Designing a nanobody against thioredoxin-dependent peroxiredoxin

A polar protein surface is hard to grip. Its charges, amides and exposed backbone are already well served by water, so a binder gains from a hydrogen bond only if the geometry repays the cost of displacing that water. Our site on thioredoxin-dependent peroxiredoxin poses this problem, with asparagines, aspartates and lysines scattered among a few hydrophobic side chains.

The target sequence is: MLKVGSELPDIETIDHNGNKINLRDFIGKPTVIYFYPMDDTPGCTKEACSFRDNIDKFKGVNIVGVSTQGVESHQKFIKKYNLNFTLIADKDKKVCKKFGVLKPSGFAKRTTFIFDEKGILRFVFPEVNPEGHAEEVLDKLKELKLLKS

The starting nanobody is: EVQLVESGGGLVQPGGSLRLSCAASGFTSSNYSYAWFRQAPGKEREGVSGILTTNDLTYYADSVKGRFTISSDNAKNTVYLQMNSLRPEDTAVYYCARGGFGFLNIERGTGYDYWGKGTLVTVSS

In silico complex, binder last:
């Protein structure tokens, strides 16, 4: 698993619109990268909707969800639940492998990483309960002084 | 009908300021990315600045950092570009664009589905 103090990995990937991006494109702002097992399952939906409903509280922070499913799956998930933040389509599993969250099943472990504005890993939630997760991330951002008030 | 209408362009001397506006109409959601792009004569269109209106996350091209400020007024469905310390190389037609939700890289320019007709900014001594 990626350790506190590590830099945002230099990895090219694909967002939910099919656009090529690099994870280091997020440097300059605090970034929350949360990994989840699968689109449109009860736990993953609850977690995603919690971030959606609280998005206005994440002032100046990148919110990014990652799973091993493709662009088409993410587009359906976003449209079904009116999600309003970036999802990464990690079909080649490079991102999950680099973060150390790829399970033997080929799905991502439910894990959340907080990077500061310099792209340095500040905190890890190694085993996430979907219930109330967006609020606990908000609290951690405030504790780390990464959230504008 | 979906429309983006830019305004506020004009002729200005080097070191001057302009405020561009992009009025959006016909949209049913506020979960979008807005950006300003510019195209100088004989050059490719380039990204200038972007904003996510849901949490005021902003991005700037290196060439405009510290001089330009993007902002939004969600109640008026309007996005602004405050341009200070203008230089002759800022001369271009400026376009407002609206894209899908989430992060969109302004340097790549992909994912912006709606574009205005543009407003001309001329910086000349």

All structures and changes in binding here come from prediction, not from measurement. Numbering runs sequentially along each chain and follows no antibody scheme. Each variant is made from, and compared with, the best design so far, called the baseline.

At the start, the nanobody uses its binding loops CDR2 and CDR3. CDR2 lies along the target stretch from Phe58 to Asn62, where binder Asp56 forms a salt bridge with target Lys59. CDR3 reaches target residues including His16, Asp25 and Thr86.

We begin with I106P in CDR3, which is predicted to bind worse. Binder Ile106 has no lasting contact with the target, yet with proline there the nanobody cannot be placed reliably. Contacts do not explain this, though proline may restrict the shape of the loop. The starting design remains the baseline.

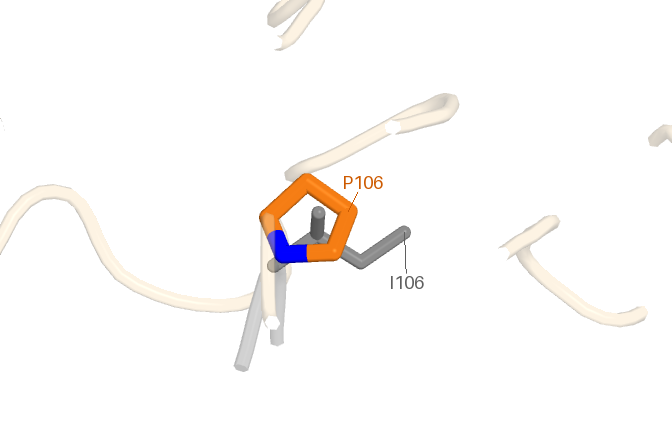
I106P is overlaid on the earlier pose, with the old side chain gray and the new one orange; target residues, blue in the close-ups, are too distant to appear here. Throughout, dashed lines are the polar contacts of just the one model drawn; the discussion ignores those that don't recur across predictions.

Combining L57W and Y59N in CDR2 with R108Y in CDR3 is predicted to impair binding severely. In the baseline, binder Leu57 rests against target Lys29, Gly60, Val61 and Asn62, and binder Tyr59 hydrogen-bonds to that same Asn62. Binder Arg108 bonds to the backbone of target Lys20 and pairs with target Asp25. The variant has no convincing binding mode. Crowding by tryptophan and loss of the positive charge are plausible causes, but the mutations cannot be separated.

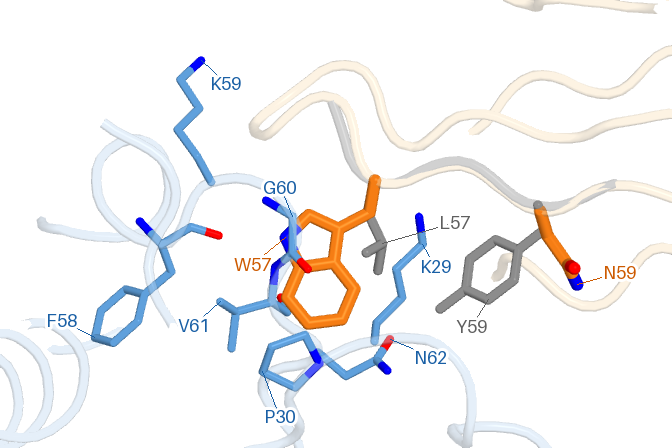
L57W and Y59N are overlaid on the earlier pose near target Lys29, Gly60, Val61 and Asn62.

With T58W in CDR2 and G102H and G111L in CDR3, the nanobody is expected to be a much weaker binder. The original residues only graze the target: Thr58 at Lys29, Gly102 at His16 and Thr86, and Gly111 at Asn19. Every replacement is larger, and no dependable complex emerges. Light contact need not mean spare room.

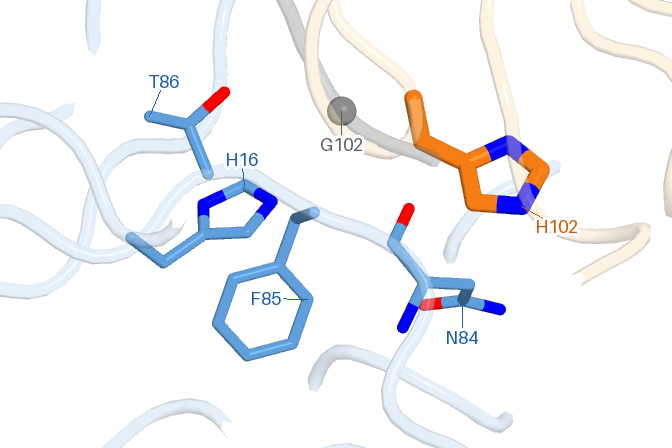
G102H is shown with target His16, Asn84, Phe85 and Thr86.

The variant with T54A in CDR2 and F101P and I106P in CDR3 is predicted to bind better. Binder Thr54 only brushes target Ile55, Asp56 and Asn84, whereas alanine settles its methyl group against the nonpolar Ile55. Binder Pro101 keeps the backbone hydrogen bond to target His16 but gives up phenylalanine's packing against His16, Ile78 and Asn84. Binder Phe103 also loses its packing against target Asp25 and Phe26 and its backbone bond to Thr86, while Pro106 stays clear of the target.

A closer CDR2 fit or a stiffer CDR3 may outweigh these losses. No single mutation can be credited, and I106P was unfavorable alone. All three pass into the new baseline.

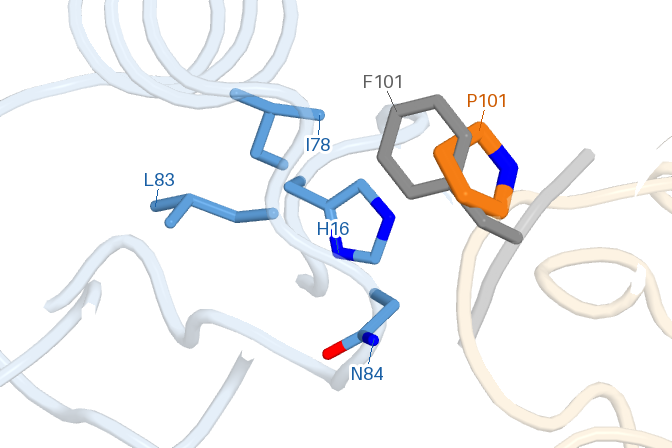
F101P is shown with target His16, Ile78, Leu83 and Asn84.

N105R in CDR3 underperforms badly in silico. Binder Asn105 now only skims target Asp25. Arginine might seem a natural partner for that carboxylate, but the variant finds no clear docking position. Binder Arg108 already pairs with Asp25, so another long cation may crowd or repel it.

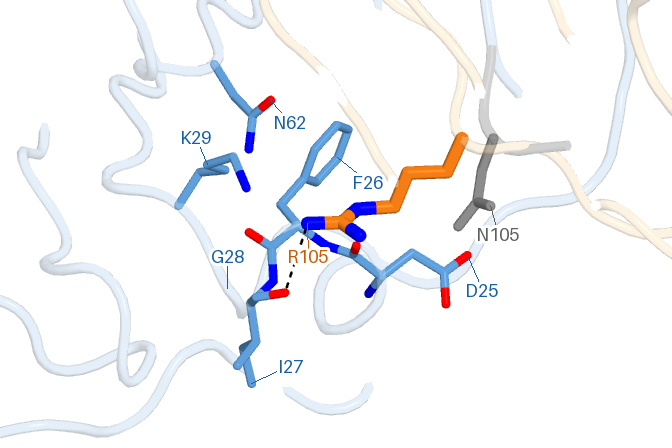
N105R is shown near target Asp25, Phe26, Lys29 and Asn62.

Making F103L, N105R and G111N together in CDR3 is predicted to be very harmful. Binder Phe103 lightly touches target Asn62 and Thr86, as Asn105 does target Asp25 and Gly111 does target Asn19. The new complex is too uncertain to read. N105R could be enough to account for this, so we learn little about its companions.

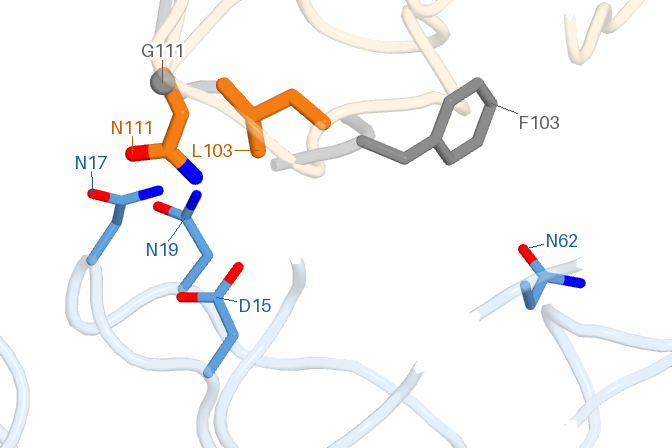
G111N and F103L are overlaid on the earlier pose with target Asp15, Asn17, Asn19 and Asn62.

T58D in CDR2 is predicted to improve binding. Where binder Thr58 hardly reaches target Lys29, aspartate forms a salt bridge with it. Binder Asn31 in CDR1 also gains a hydrogen bond to target Asn82. Here the gain belongs to one mutation, probably because a short acidic side chain complements the lysine without crowding binder Leu57 next door. Asp58 joins the baseline.

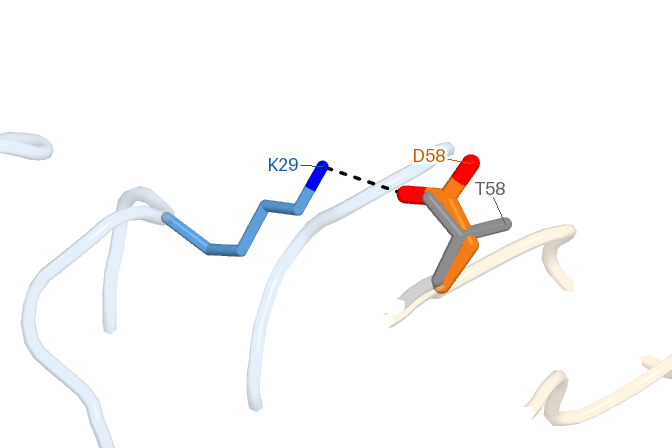
T58D is shown with target Lys29.

A variant carrying A54I and N55R in CDR2 and R108V in CDR3 is predicted to bind far worse. Binder Ala54 and Asn55 both sit against target Ile55. Asn55 also touches target Phe58 and hydrogen-bonds to the backbone of Phe58, Gly60 and Val61, a close fit that suits a compact amide. Larger residues probably disrupt it, while valine cannot replace the salt bridge from binder Arg108 to target Asp25. No reliable arrangement is found.

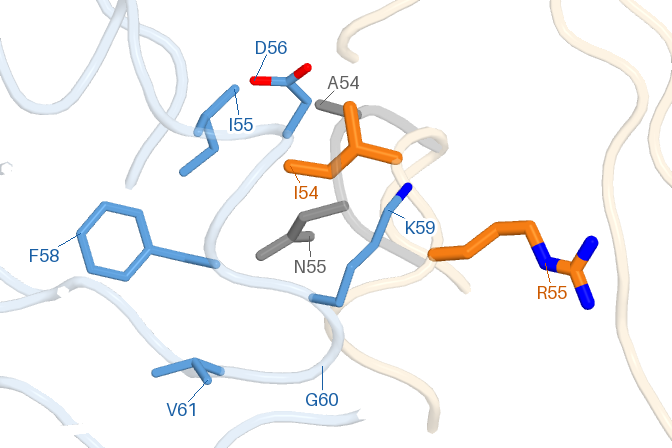
N55R and A54I are overlaid on the earlier pose near target Ile55, Phe58, Gly60 and Val61.

L57T in CDR2, with G100L and R108Y in CDR3, is expected to give a far weaker binder. Threonine offers less nonpolar surface than binder Leu57, and leucine adds bulk where Gly100 just meets target Asn17. Tyrosine removes the charge of Arg108, which in this baseline lies against target Ile21 while pairing with Asp25. Any of these could explain why the variant has no well-defined placement.

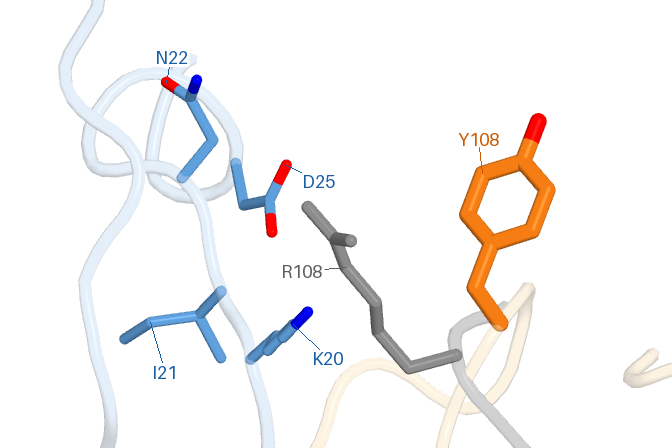
R108Y is overlaid on the earlier pose with target Lys20, Ile21, Asn22 and Asp25.

L52N in CDR2 underperforms in silico. Both leucine and asparagine make only glancing contact with target Asn84, so the visible changes lie elsewhere. Binder Pro101 gains packing against Asn84 and binder Phe103 regains its backbone bond to target Thr86, but binder Asn31 loses its bond to target Asn82. The loops seem to shift in an unprofitable trade.

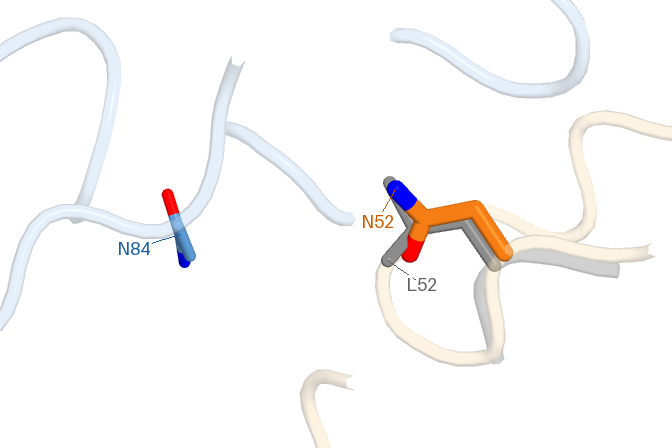
L52N is shown with target Asn84.

On its own, G111N in CDR3 is predicted to impair binding greatly. Binder Gly111 merely brushes target Asn19, yet asparagine leaves the nanobody without a trustworthy fit. This agrees with the earlier combinations that replaced this glycine. The loop may need a backbone conformation that favors glycine, or may lack space for a side chain.

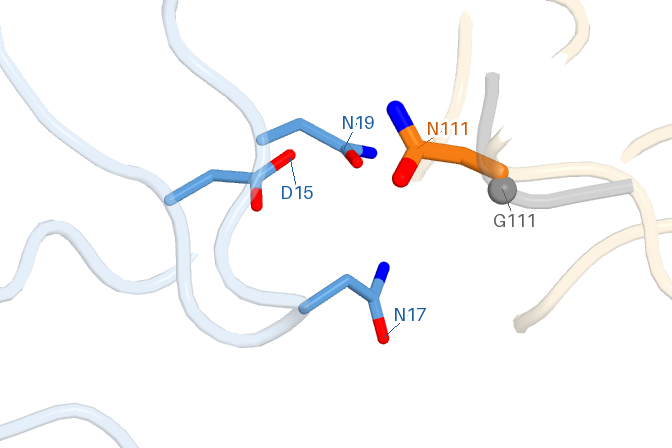
G111N is overlaid on the earlier pose with target Asp15, Asn17 and Asn19.

Next come N31S, L52N and G100S, one in each CDR, and the variant is predicted to bind worse. Binder Asn52 now bonds to the backbone of target Asn84, and Ser100 to target Asn17. The Pro101 and Phe103 contacts seen with L52N alone also return. However, binder Ser31 loses asparagine's bond to target Asn82 and its packing against Asn84, perhaps for lack of reach. New hydrogen bonds do not guarantee a net gain.

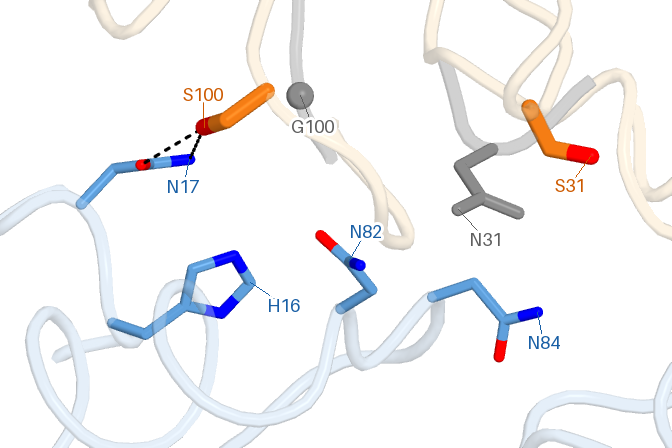
N31S and G100S are shown with target His16, Asn17, Asn82 and Asn84.

F103L in CDR3 is predicted to be harmful. Binder Phe103 has a faint contact with target Thr86, whereas leucine has faint contacts with target Asp15, Asn17 and Asn19. Binder Pro101 gains packing against target Asn84, and Gly102 a backbone bond to Thr86. These contacts do not account for the decline; the ring may help shape the loop.

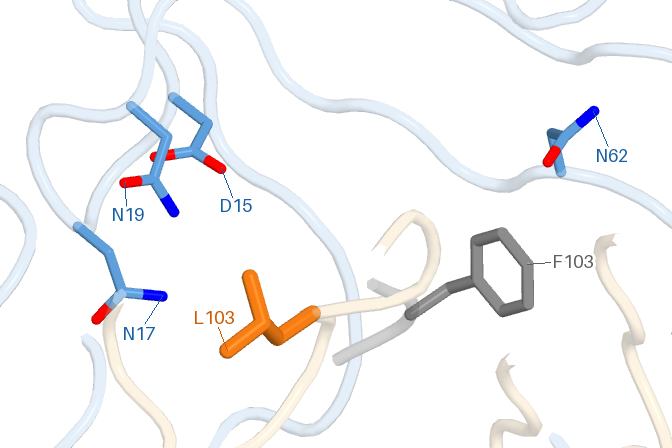
F103L is shown with target Asp15, Asn17, Asn19 and Asn62.

The CDR3 variant with G100F, R108K and T110I is expected to be a weaker binder. Binder Phe100 gains packing against target Lys79, and Ile110 exchanges threonine's hydrogen bond to target Asn19 for packing against Asn17 and Asn19. Binder Lys108, although still positive, holds neither target Ile21 nor Asp25, suggesting that arginine's reach and flat guanidinium group matter. Binder Asn31 also loses its bond to target Asn82, and Ala54 its packing against target Ile55, so the cause may be shared.

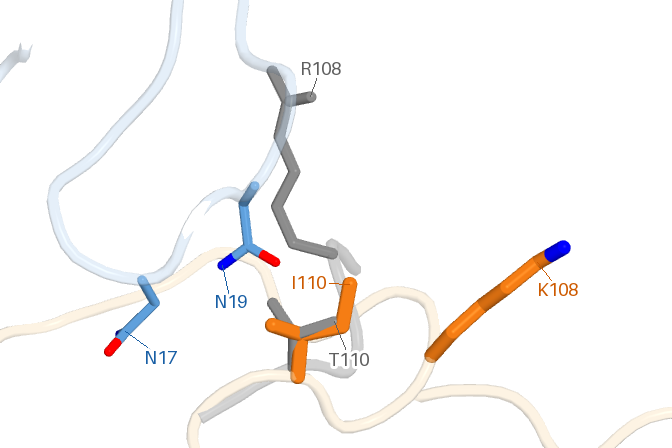
R108K and T110I are shown with target Asn17 and Asn19, with the old binder overlaid on the new pose.

Taken alone, G100S in CDR3 is predicted to impair binding. Serine turns glycine's slight contact with target Asn17 into a hydrogen bond, but the bond from binder Asn31 to target Asn82 disappears. As with L52N, a gain in one place seems to cost a more useful contact in another.

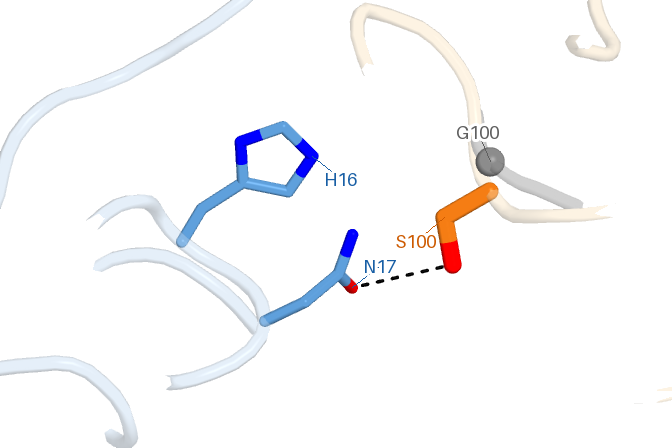
G100S is shown with target His16 and Asn17.

L57E in CDR2, together with R108I and G111K in CDR3, underperforms by a wide margin in silico. Glutamate puts a charge into the packing site of binder Leu57, isoleucine cannot pair with target Asp25, and lysine replaces the sensitive Gly111. No credible complex results, so we cannot tell whether glutamate could make use of nearby target Lys29.

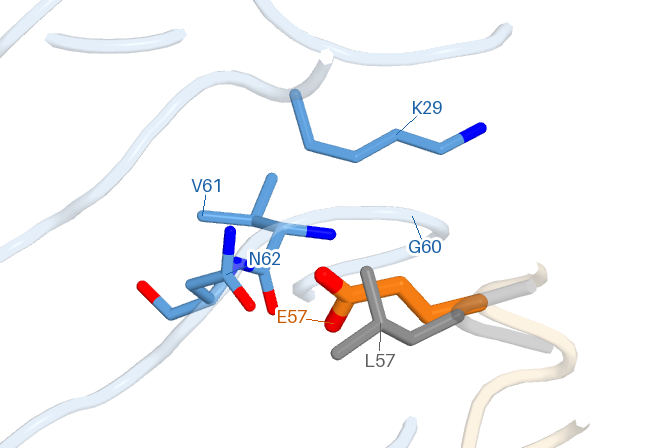
L57E is overlaid on the earlier pose with target Lys29, Gly60, Val61 and Asn62.

With L57V in CDR2 and L104G and E107K in CDR3, the nanobody is predicted to bind much worse. Binder Val57 keeps leucine's packing partners, and Gly104, like Leu104, only skirts target Asn17 and Asn19. Binder Lys107 just reaches target Asp25, where Glu107 made no stable contact, while Arg108 loses both target Ile21 and Asp25. The bond from binder Asn31 to target Asn82 goes too. A looser loop or a competing cation may displace the arginine.

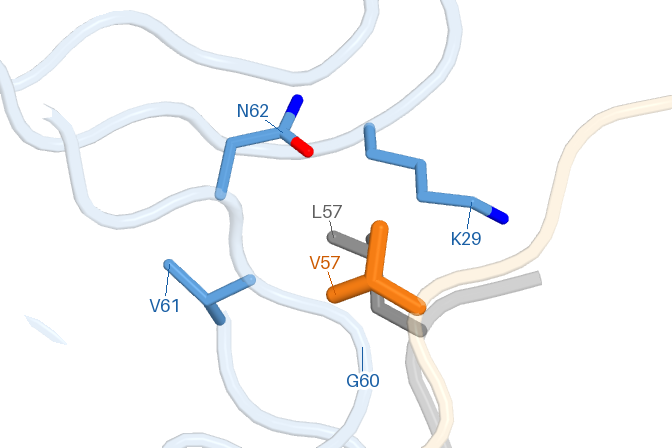
L57V is shown with target Lys29, Gly60, Val61 and Asn62.

The combination of L57K in CDR2 with P101Y and R108G in CDR3 is predicted to be highly harmful. Lysine brings a positive charge beside target Lys29. Tyrosine removes the backbone constraint where binder Pro101 bonds to target His16, and glycine deletes the side chain that engages target Ile21 and Asp25. Each is a possible cause, and the variant cannot be positioned with any assurance.

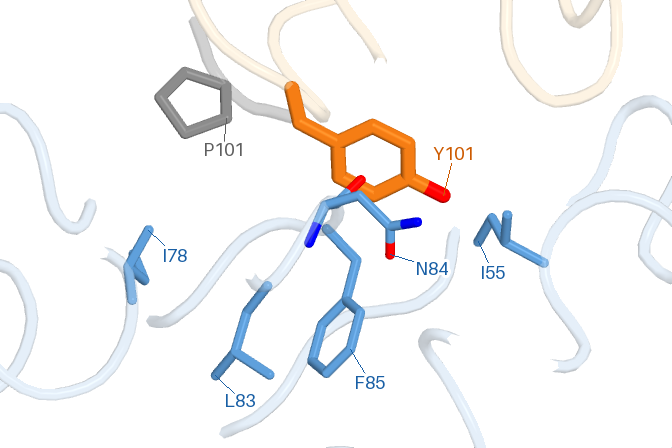
P101Y is overlaid on the earlier pose near target Ile55, Ile78, Leu83 and Asn84.

The best design overall carries T54A, T58D, F101P and I106P. It is predicted to bind far better than the starting nanobody, and its interface is modelled with moderate confidence.

Its sequence is: EVQLVESGGGLVQPGGSLRLSCAASGFTSSNYSYAWFRQAPGKEREGVSGILTANDLDYYADSVKGRFTISSDNAKNTVYLQMNSLRPEDTAVYYCARGGPGFLNPERGTGYDYWGKGTLVTVSS

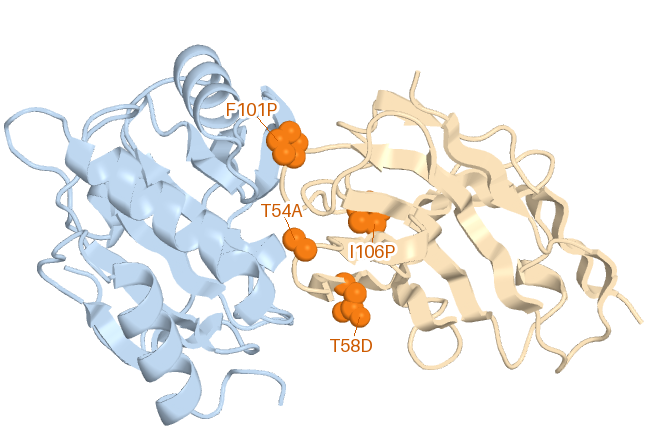
The whole final complex is shown with the target pale blue, the binder pale orange and the side chains that differ from the start as orange spheres.

For this target, the predictions favor a close-fitting CDR2. Small Ala54 sits against target Ile55, the amide of Asn55 meets exposed target backbone, and aliphatic Leu57 lies between target Lys29 and Asn62. Acidic Asp56 and Asp58 complement target Lys59 and Lys29. Of these binder residues, only Asp58 has its benefit isolated; the others are supported by contacts or combined mutations.

In the other loops, they favor Asn31 reaching target Asn82, Pro101 presenting its backbone to target His16, Thr110 bonding to target Asn19, and Arg108 spanning target Ile21 and Asp25. They also favor keeping the binder's Leu52, Phe103, Gly100 and Gly111, however little these touch the target. They argue against adding bulk at those glycines, placing arginine at binder position 105, and gaining a new hydrogen bond at the expense of the one made by Asn31.